User: The target is a rubrerythrin diiron-binding domain-containing protein from Eubacteriaceae, possibly a single domain of it: MPYKEVFSVDLFDVALKLEKDSREFYLKQVEANDNQGLKKIFQKLADDEQKHYEYVQNLKKDYKGFEDSDVLKESKNIFTQLLEEGVRFQEDKESVKAYEMAQKLEKESMEYYQKMQEDFEDENAIALLKKLENEEKQHYLVLQDLIHFMRKPDEWVEDAEFNHLEDY

The starting design is an 83-residue minibinder: SREEAEEEVSRAFRRLIRALIRFRNGEIDPEDAERILRSILREAERIKRRYGGDEMDDSTRERLNFLIKLLRRALSKLEELMQ

Structure prediction before any mutation:
């Protein structure tokens, strides 16, 4: 029996767990925050994680025949987008610990998808895994911007041009 | 501390990931994989005993429980393979 088949399901179950954990965390943040901007950010992140869960679930079912016909489009950092639209955020240092935990989860997911790319030969599977890695990196950067703002809002405003996160 | 518990759970999780990938790639045989996974399971159960009460938050505890469940499932698959 090929070793490849013995744990294939288990590798995808790890990925599914990571996506589920991140989504549940973001939904808790939607409920925990009264600020409509923060609710929008965390709802967006939760929706993204649900989409990632579905992609991984599909890959698990038929990874040799899987084809991603849609390239995920580049998207703006949701936090920067809301700032450009004039949304204001209030400092909340007590929430920083939760955002740091979420950032750890995103880093673990990003690194996991990076490692999974090394174990596949199917170009479509590698492309999907690379896309998932990049999406988790964007979530990591959104959280980084939020943490920075919540700790030092004056410093964030001063460095806004340097921290402008667009599709490059 | 909660940070220590989280770090130990994450380390055990990474050990599991590495073992599964190495076995999939043929780098270790079923007997070696079983030995490694049992070592990780013992580590995971020790973490569960060491960090009780408020020393482990709910998300870390759920992740640890998932790790243990997946380790037991993986060991069962190896036992069937070696019969």
């Amino acid at each position: 029996m090929p070793y490849k088949e013995v744990f294939s399901v288990d590798l995808f179950d790890v990925a599914l767990k990571l996506e589920k954990d991140s989504r549940e965390f973001y939904l808790k943040q939607v409920e925990a925050n009264d600020n409509q901007g923060l609710k929008k950010i965390f709802q967006k992140l939760a929706d993204d994680e649900q989409k990632h869960y579905e992609y991984v679930q599909n890959l698990k079912k038929d990874y040799k025949g899987f084809e991603d016909s849609d390239v995920l489009k580049e998207s703006k950092n949701i936090f920067t987008q809301l700032l450009e639209e004039g949304v204001r955020f209030q400092e909340d240092k007590e929430s920083v610990k939760a955002y740091e935990m979420a950032q750890k989860l995103e880093k673990e997911s990003m690194e996991y998808y990076q490692k999974m790319q090394e174990d596949f030969e199917d170009e479509n599977a590698i492309a999907l895994l690379k896309k998932l890695e990049n999406e988790e990196k964007q979530h990591y950067l959104v959280l980084q911007d939020l943490i920075h703002f919540m700790r030092k809002p004056d410093e964030w405003v001063e460095d806004a041009e340097f921290n402008h996160l667009e599709d490059y | 501390s909660r940070e220590e518990a989280e770090e130990e759970v994450s380390r055990a999780f990474r050990r599991l990931i590495r073992a599964l990938i190495r076995f999939r790639n043929g780098e270790i045989d079923p007997e070696d994989a079983e030995r490694i996974l049992r070592s990780i399971l013992r580590e995971a159960e020790r973490i569960k005993r060491r960090y009780g009460g408020d020393e482990m938050d709910d998300s870390t505890r759920e992740r640890l429980n998932f790790l243990i469940k997946l380790l037991r499932r993986a060991l069962s698959k190896l036992e069937e393979l070696m019969q």

Where do they meet?

Expert: Mainly the binder's first and third helices lie against a helical face of the target. That face offers nonpolar side chains such as F7, L11, V14 and Y112, alongside charged ones such as D10, E108 and D119. All structures and effects on binding here are computed, not measured. Each mutant is built on and compared with the current lead, initially the starting design.

User: Tell me if R63M compromises binding.

Expert: Yes, predicted binding is badly compromised. R63, on the binder's third helix, forms a salt bridge with target E108. Uncharged methionine cannot, which may be why the mutant has no reliable placement on the target.

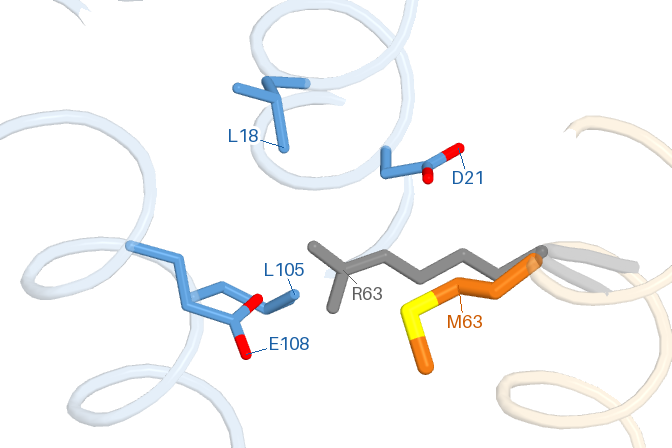
R63M overlaid on the earlier pose near target D21 and E108, with the old side chain gray, the new one orange and target residues blue. Only one of the repeated predictions is pictured each time, with dashes for its possible hydrogen bonds; only those that persist from model to model count as bonds in the text.

User: Can I order L70A without worrying about losing binding?

Expert: No, expect a steep drop. L70, also on the third helix, rests against target D10. The mutant's pose is uncertain, but alanine probably leaves a gap there.

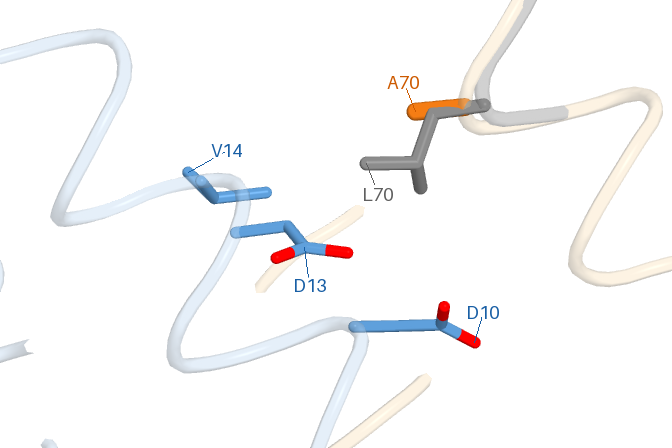
L70A near target D10, D13 and V14.

User: Any binding penalty from I21E?

Expert: Yes, a large predicted penalty. I21, on the first helix, touches target D119. Glutamate would replace a nonpolar contact with neighboring negative charges, a plausible reason that no dependable pose emerges.

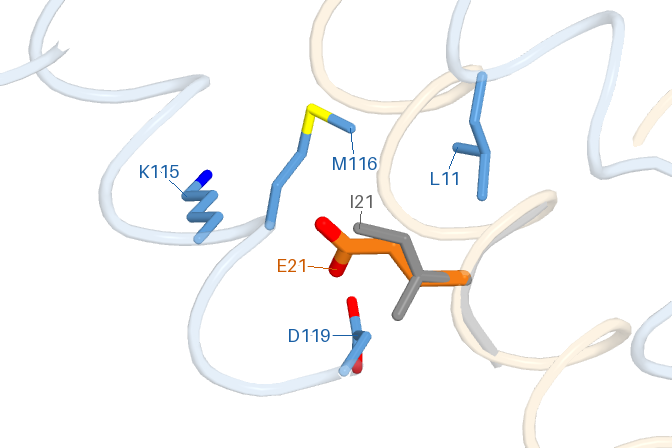
I21E overlaid on the earlier pose near target L11, K115 and D119.

User: Tell me if F13Q compromises binding.

Expert: Yes, severely, in the prediction. The first helix's F13 covers target V14. Smaller, polar glutamine is presumably a poor partner for valine, and the docking becomes uncertain.

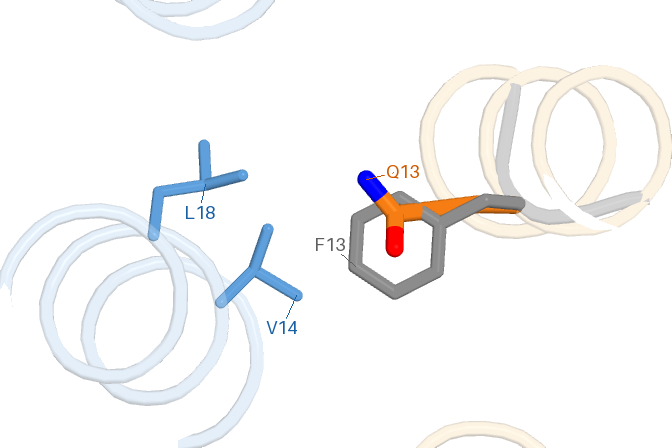
F13Q overlaid on the earlier pose near target V14 and L18.

User: Can I order A74P without worrying about losing binding?

Expert: No, predicted binding falls sharply. A74 meets target F7 from within the third helix. Proline lacks the backbone hydrogen that a helix needs, so it may distort this stretch. No trustworthy pose shows the details.

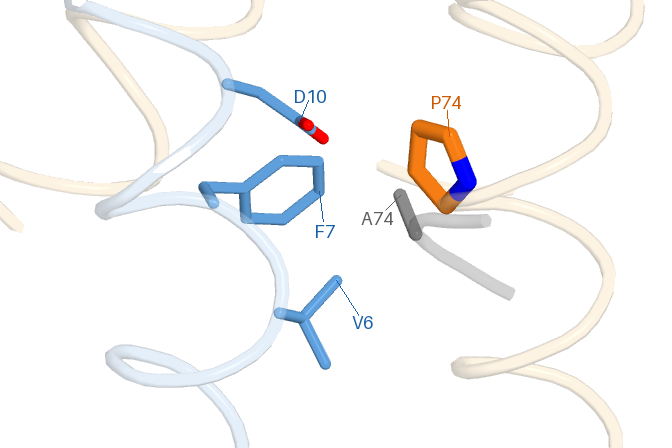
A74P near target V6, F7 and D10.

User: Any binding penalty from R63I?

Expert: Yes, a heavy one is predicted. Like methionine, isoleucine cannot form the salt bridge with target E108, and the pose is again unresolved. Together, the swaps suggest this position needs arginine's charge more than nonpolar bulk.

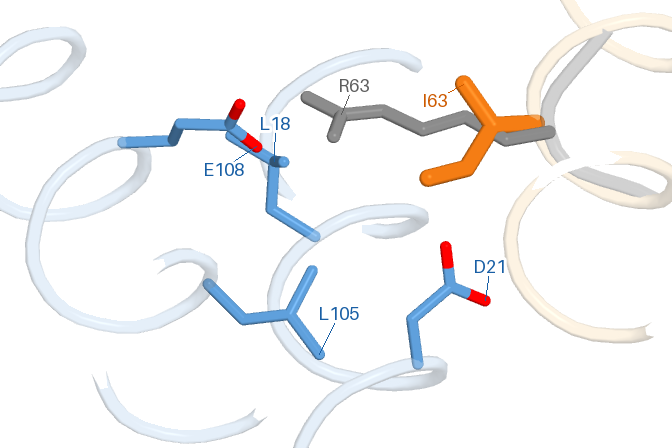
R63I overlaid on the earlier pose near target D21 and E108.

User: Tell me if F23W compromises binding.

Expert: Yes, modelled binding suffers greatly. F23, late in the first helix, nestles against target Y3, V6 and F7. Tryptophan is still aromatic but may be too large, though the pose is too uncertain to confirm a clash.

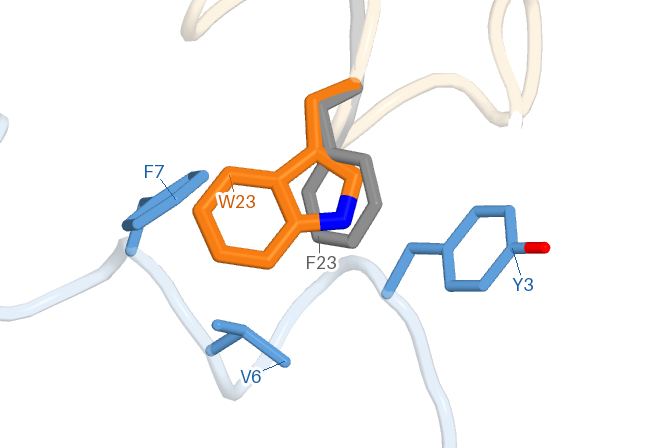
F23W overlaid on the earlier pose near target Y3, V6 and F7.

User: Can I order P30M without worrying about losing binding?

Expert: No, a major loss is expected. P30, on the second helix, lies against target Y3. Flexible methionine may give up both a compact ring contact and a backbone constraint, and the mutant has no convincing placement.

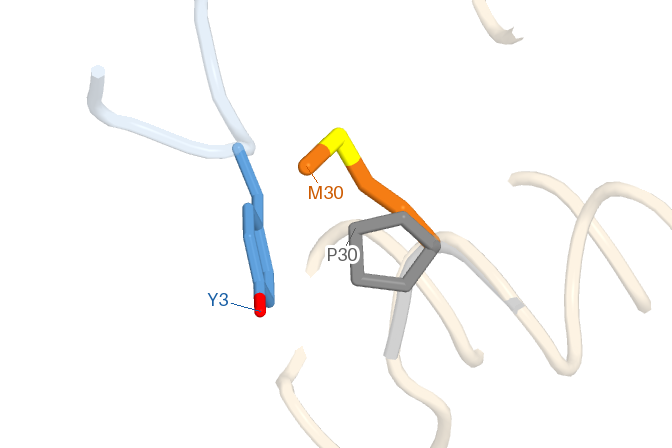
P30M overlaid on the earlier pose near target Y3.

User: Any binding penalty from K77L?

Expert: Yes, a large computed penalty. The third helix's K77 lies against target F7 and forms a salt bridge with target D10. Leucine could supply only the nonpolar contact, which may explain why the docking becomes unreliable.

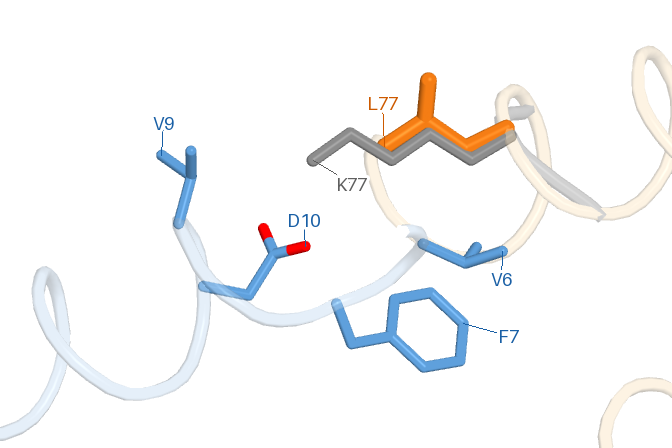
K77L overlaid on the earlier pose near target F7 and D10.

User: Tell me if I17L compromises binding.

Expert: Yes, predicted binding weakens, though less than with the earlier swaps. The first helix's I17 fits against target V14 and Y112. Leucine is the same size but branches differently, so shape probably matters. Its own pose is uncertain.

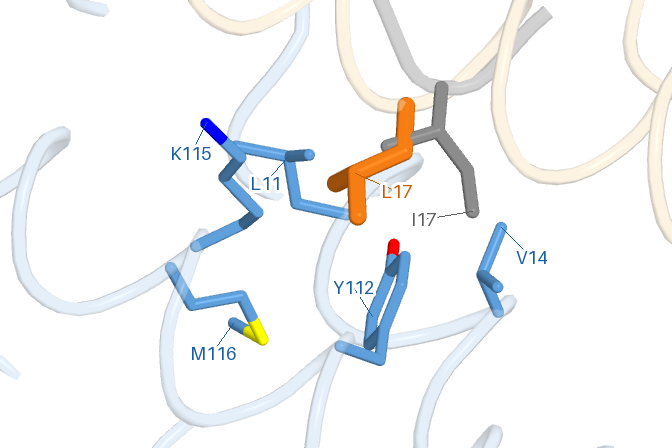
I17L near target V14 and Y112.

User: Can I order R18D without worrying about losing binding?

Expert: Yes, predicted binding improves. R18, on the first helix, has no consistent target contact. Aspartate only grazes target K115, while binder I21 gains a contact with that lysine. Replacing a positive charge with a negative one near K115 plausibly helps. This mutant becomes the current lead.

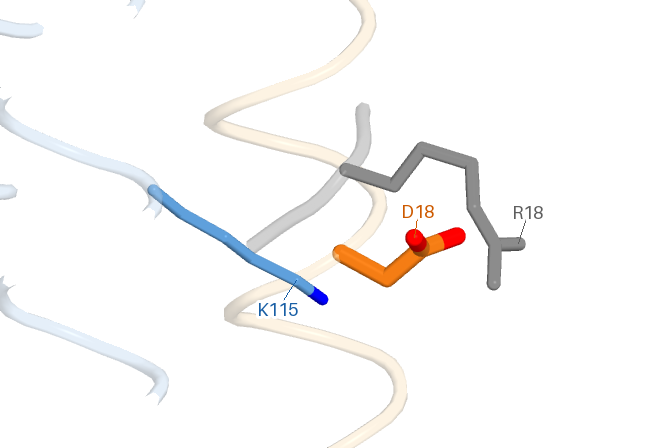
R18D near target K115.

User: Any binding penalty from I21F?

Expert: None; it's a large predicted bonus. In the current lead, I21 touches target K115. Phenylalanine keeps that contact and also reaches target L11, Y112, M116 and D119. The ring seems to fill a largely nonpolar recess, which would also suit glutamate poorly. The current lead now carries R18D and I21F.

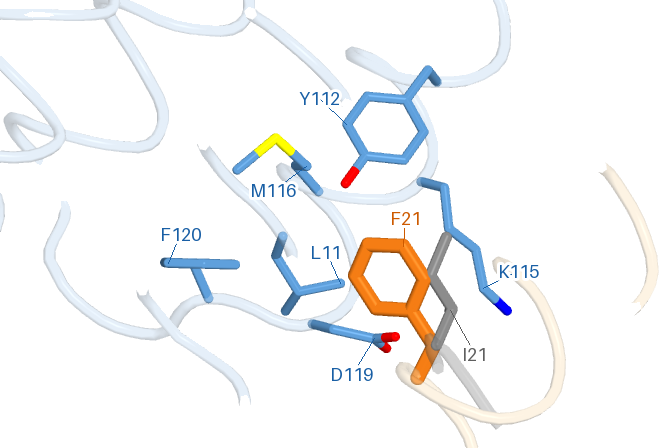
I21F among target L11, Y112, K115, M116 and D119.

User: Tell me if F66D compromises binding.

Expert: Yes, predicted binding is far weaker. The third helix's F66 lies across target V14 and K17. Aspartate forms a salt bridge with K17 but abandons V14. Elsewhere, binder E62 gains a salt bridge with target K20, while binder R63 loses its bridge to target E108 and binder F13 shifts from target L18 to K17. The new charge pairs apparently cannot make up for the losses.

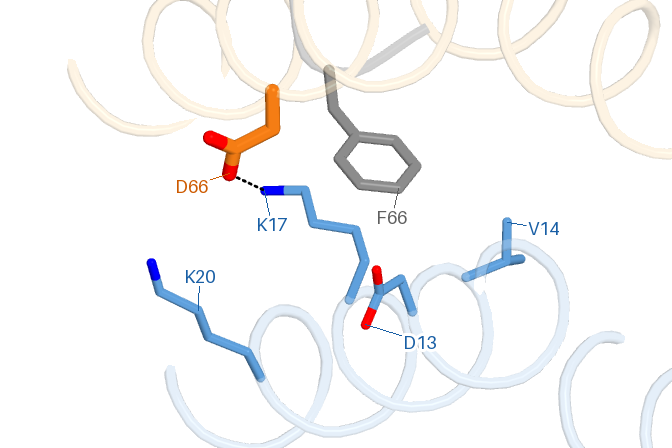
F66D near target V14, K17 and K20.

User: Can I order E80A without worrying about losing binding?

Expert: Yes, predicted binding holds steady. Neither glutamate nor alanine at this third-helix position makes a lasting target contact, so there is probably little to gain or lose. The swap is not carried forward.

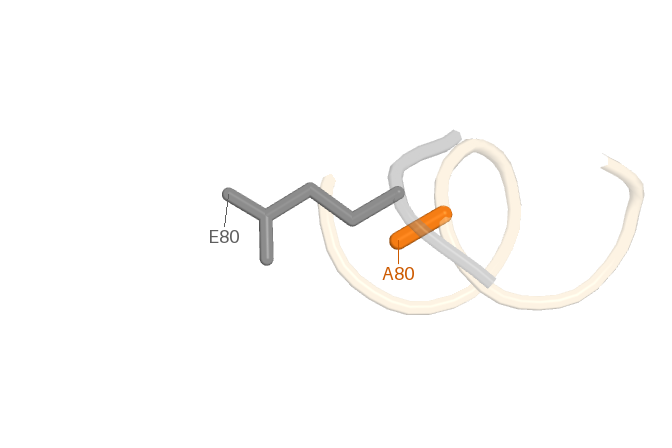
E80A, with no target residue close enough to draw.

User: Any binding penalty from L78V?

Expert: None predicted, and no bonus either. Valine preserves leucine's contact from the third helix to target F7, and binder L81 picks up target V6. A smaller nonpolar side chain seems sufficient, but the current lead keeps L78.

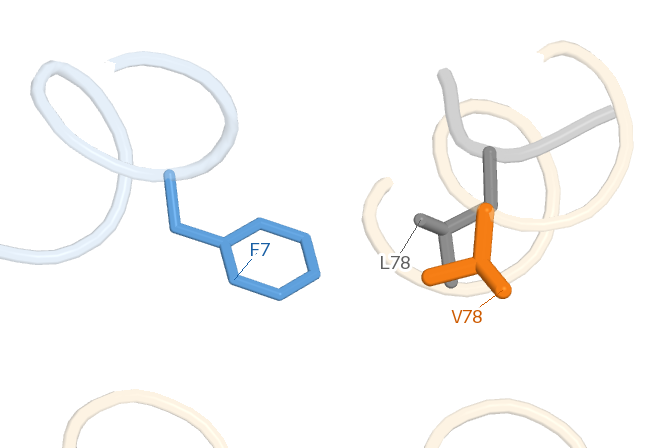
L78V beside target F7.

User: Tell me if A74L compromises binding.

Expert: No, modelled binding is about the same. Leucine retains the contact with target F7 and adds target D10. Binder R24 trades hydrogen bonds to target S8 and the K4 backbone for one to the K115 backbone and a salt bridge with E118, while binder F21 loses target M116. These shifts may cancel out. The position seems to accept extra bulk if the helix is preserved, and the current lead keeps A74.

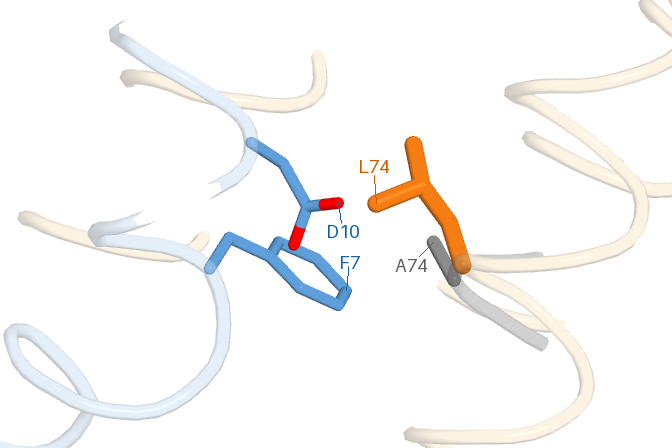
A74L beside target F7 and D10.

User: Can I order F66E without worrying about losing binding?

Expert: No, expect binding to drop a long way. Glutamate touches target K17 but, like aspartate, loses target V14. Binder R63 again loses its salt bridge to target E108 and rests against target D21 instead. Both acidic swaps suggest that covering V14 matters more than matching the nearby lysine's charge.

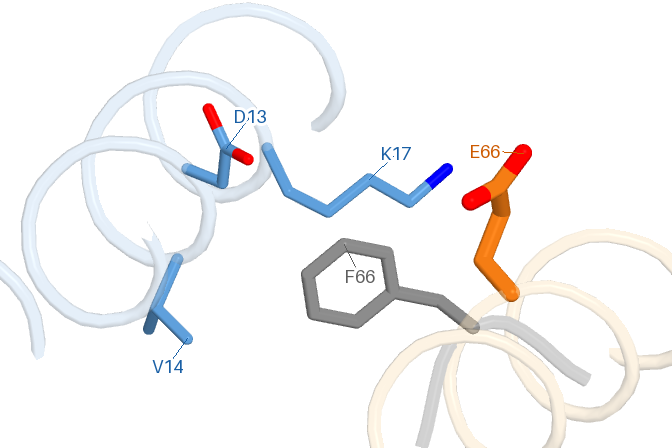
F66E near target D13, V14 and K17.

User: Which design comes out best?

Expert: The one carrying R18D and I21F, which has a confidently modelled interface and is predicted to bind far better than the start: SREEAEEEVSRAFRRLIDALFRFRNGEIDPEDAERILRSILREAERIKRRYGGDEMDDSTRERLNFLIKLLRRALSKLEELMQ

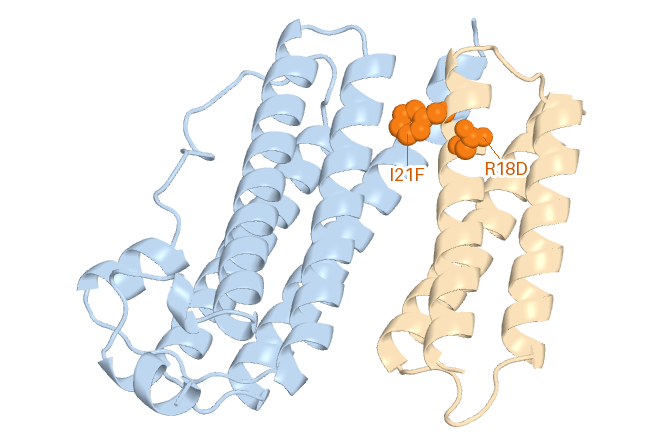
The final complex, with the target pale blue, the binder pale orange and side chains that differ from the start as orange spheres.

User: What does this target want from a binder?

Expert: The predictions favor well-fitted nonpolar side chains flanked by complementary charges. On the first helix, that means F13 over target V14 and L18, I17 against target V14 and Y112, F21 in the recess around target L11 and M116, and F23 against target Y3, V6 and F7. Elsewhere, they favor P30 against target Y3, F66 over target V14 and L70 beside target D10.

For charge, they favor binder R63 paired with target D21 and E108, binder K77 with target D10, and aspartate over arginine at binder position 18, near target K115. The binder tolerates leucine at 74, valine at 78 and alanine at 80, with no predicted gain.

The predictions argue against acids at binder positions 21 and 66, glutamine at 13, nonpolar replacements at 63 and 77, methionine at 30, alanine at 70 and proline at 74. Even conservative swaps such as I17L and F23W are disfavored, so the fit appears to depend on shape as well as chemistry.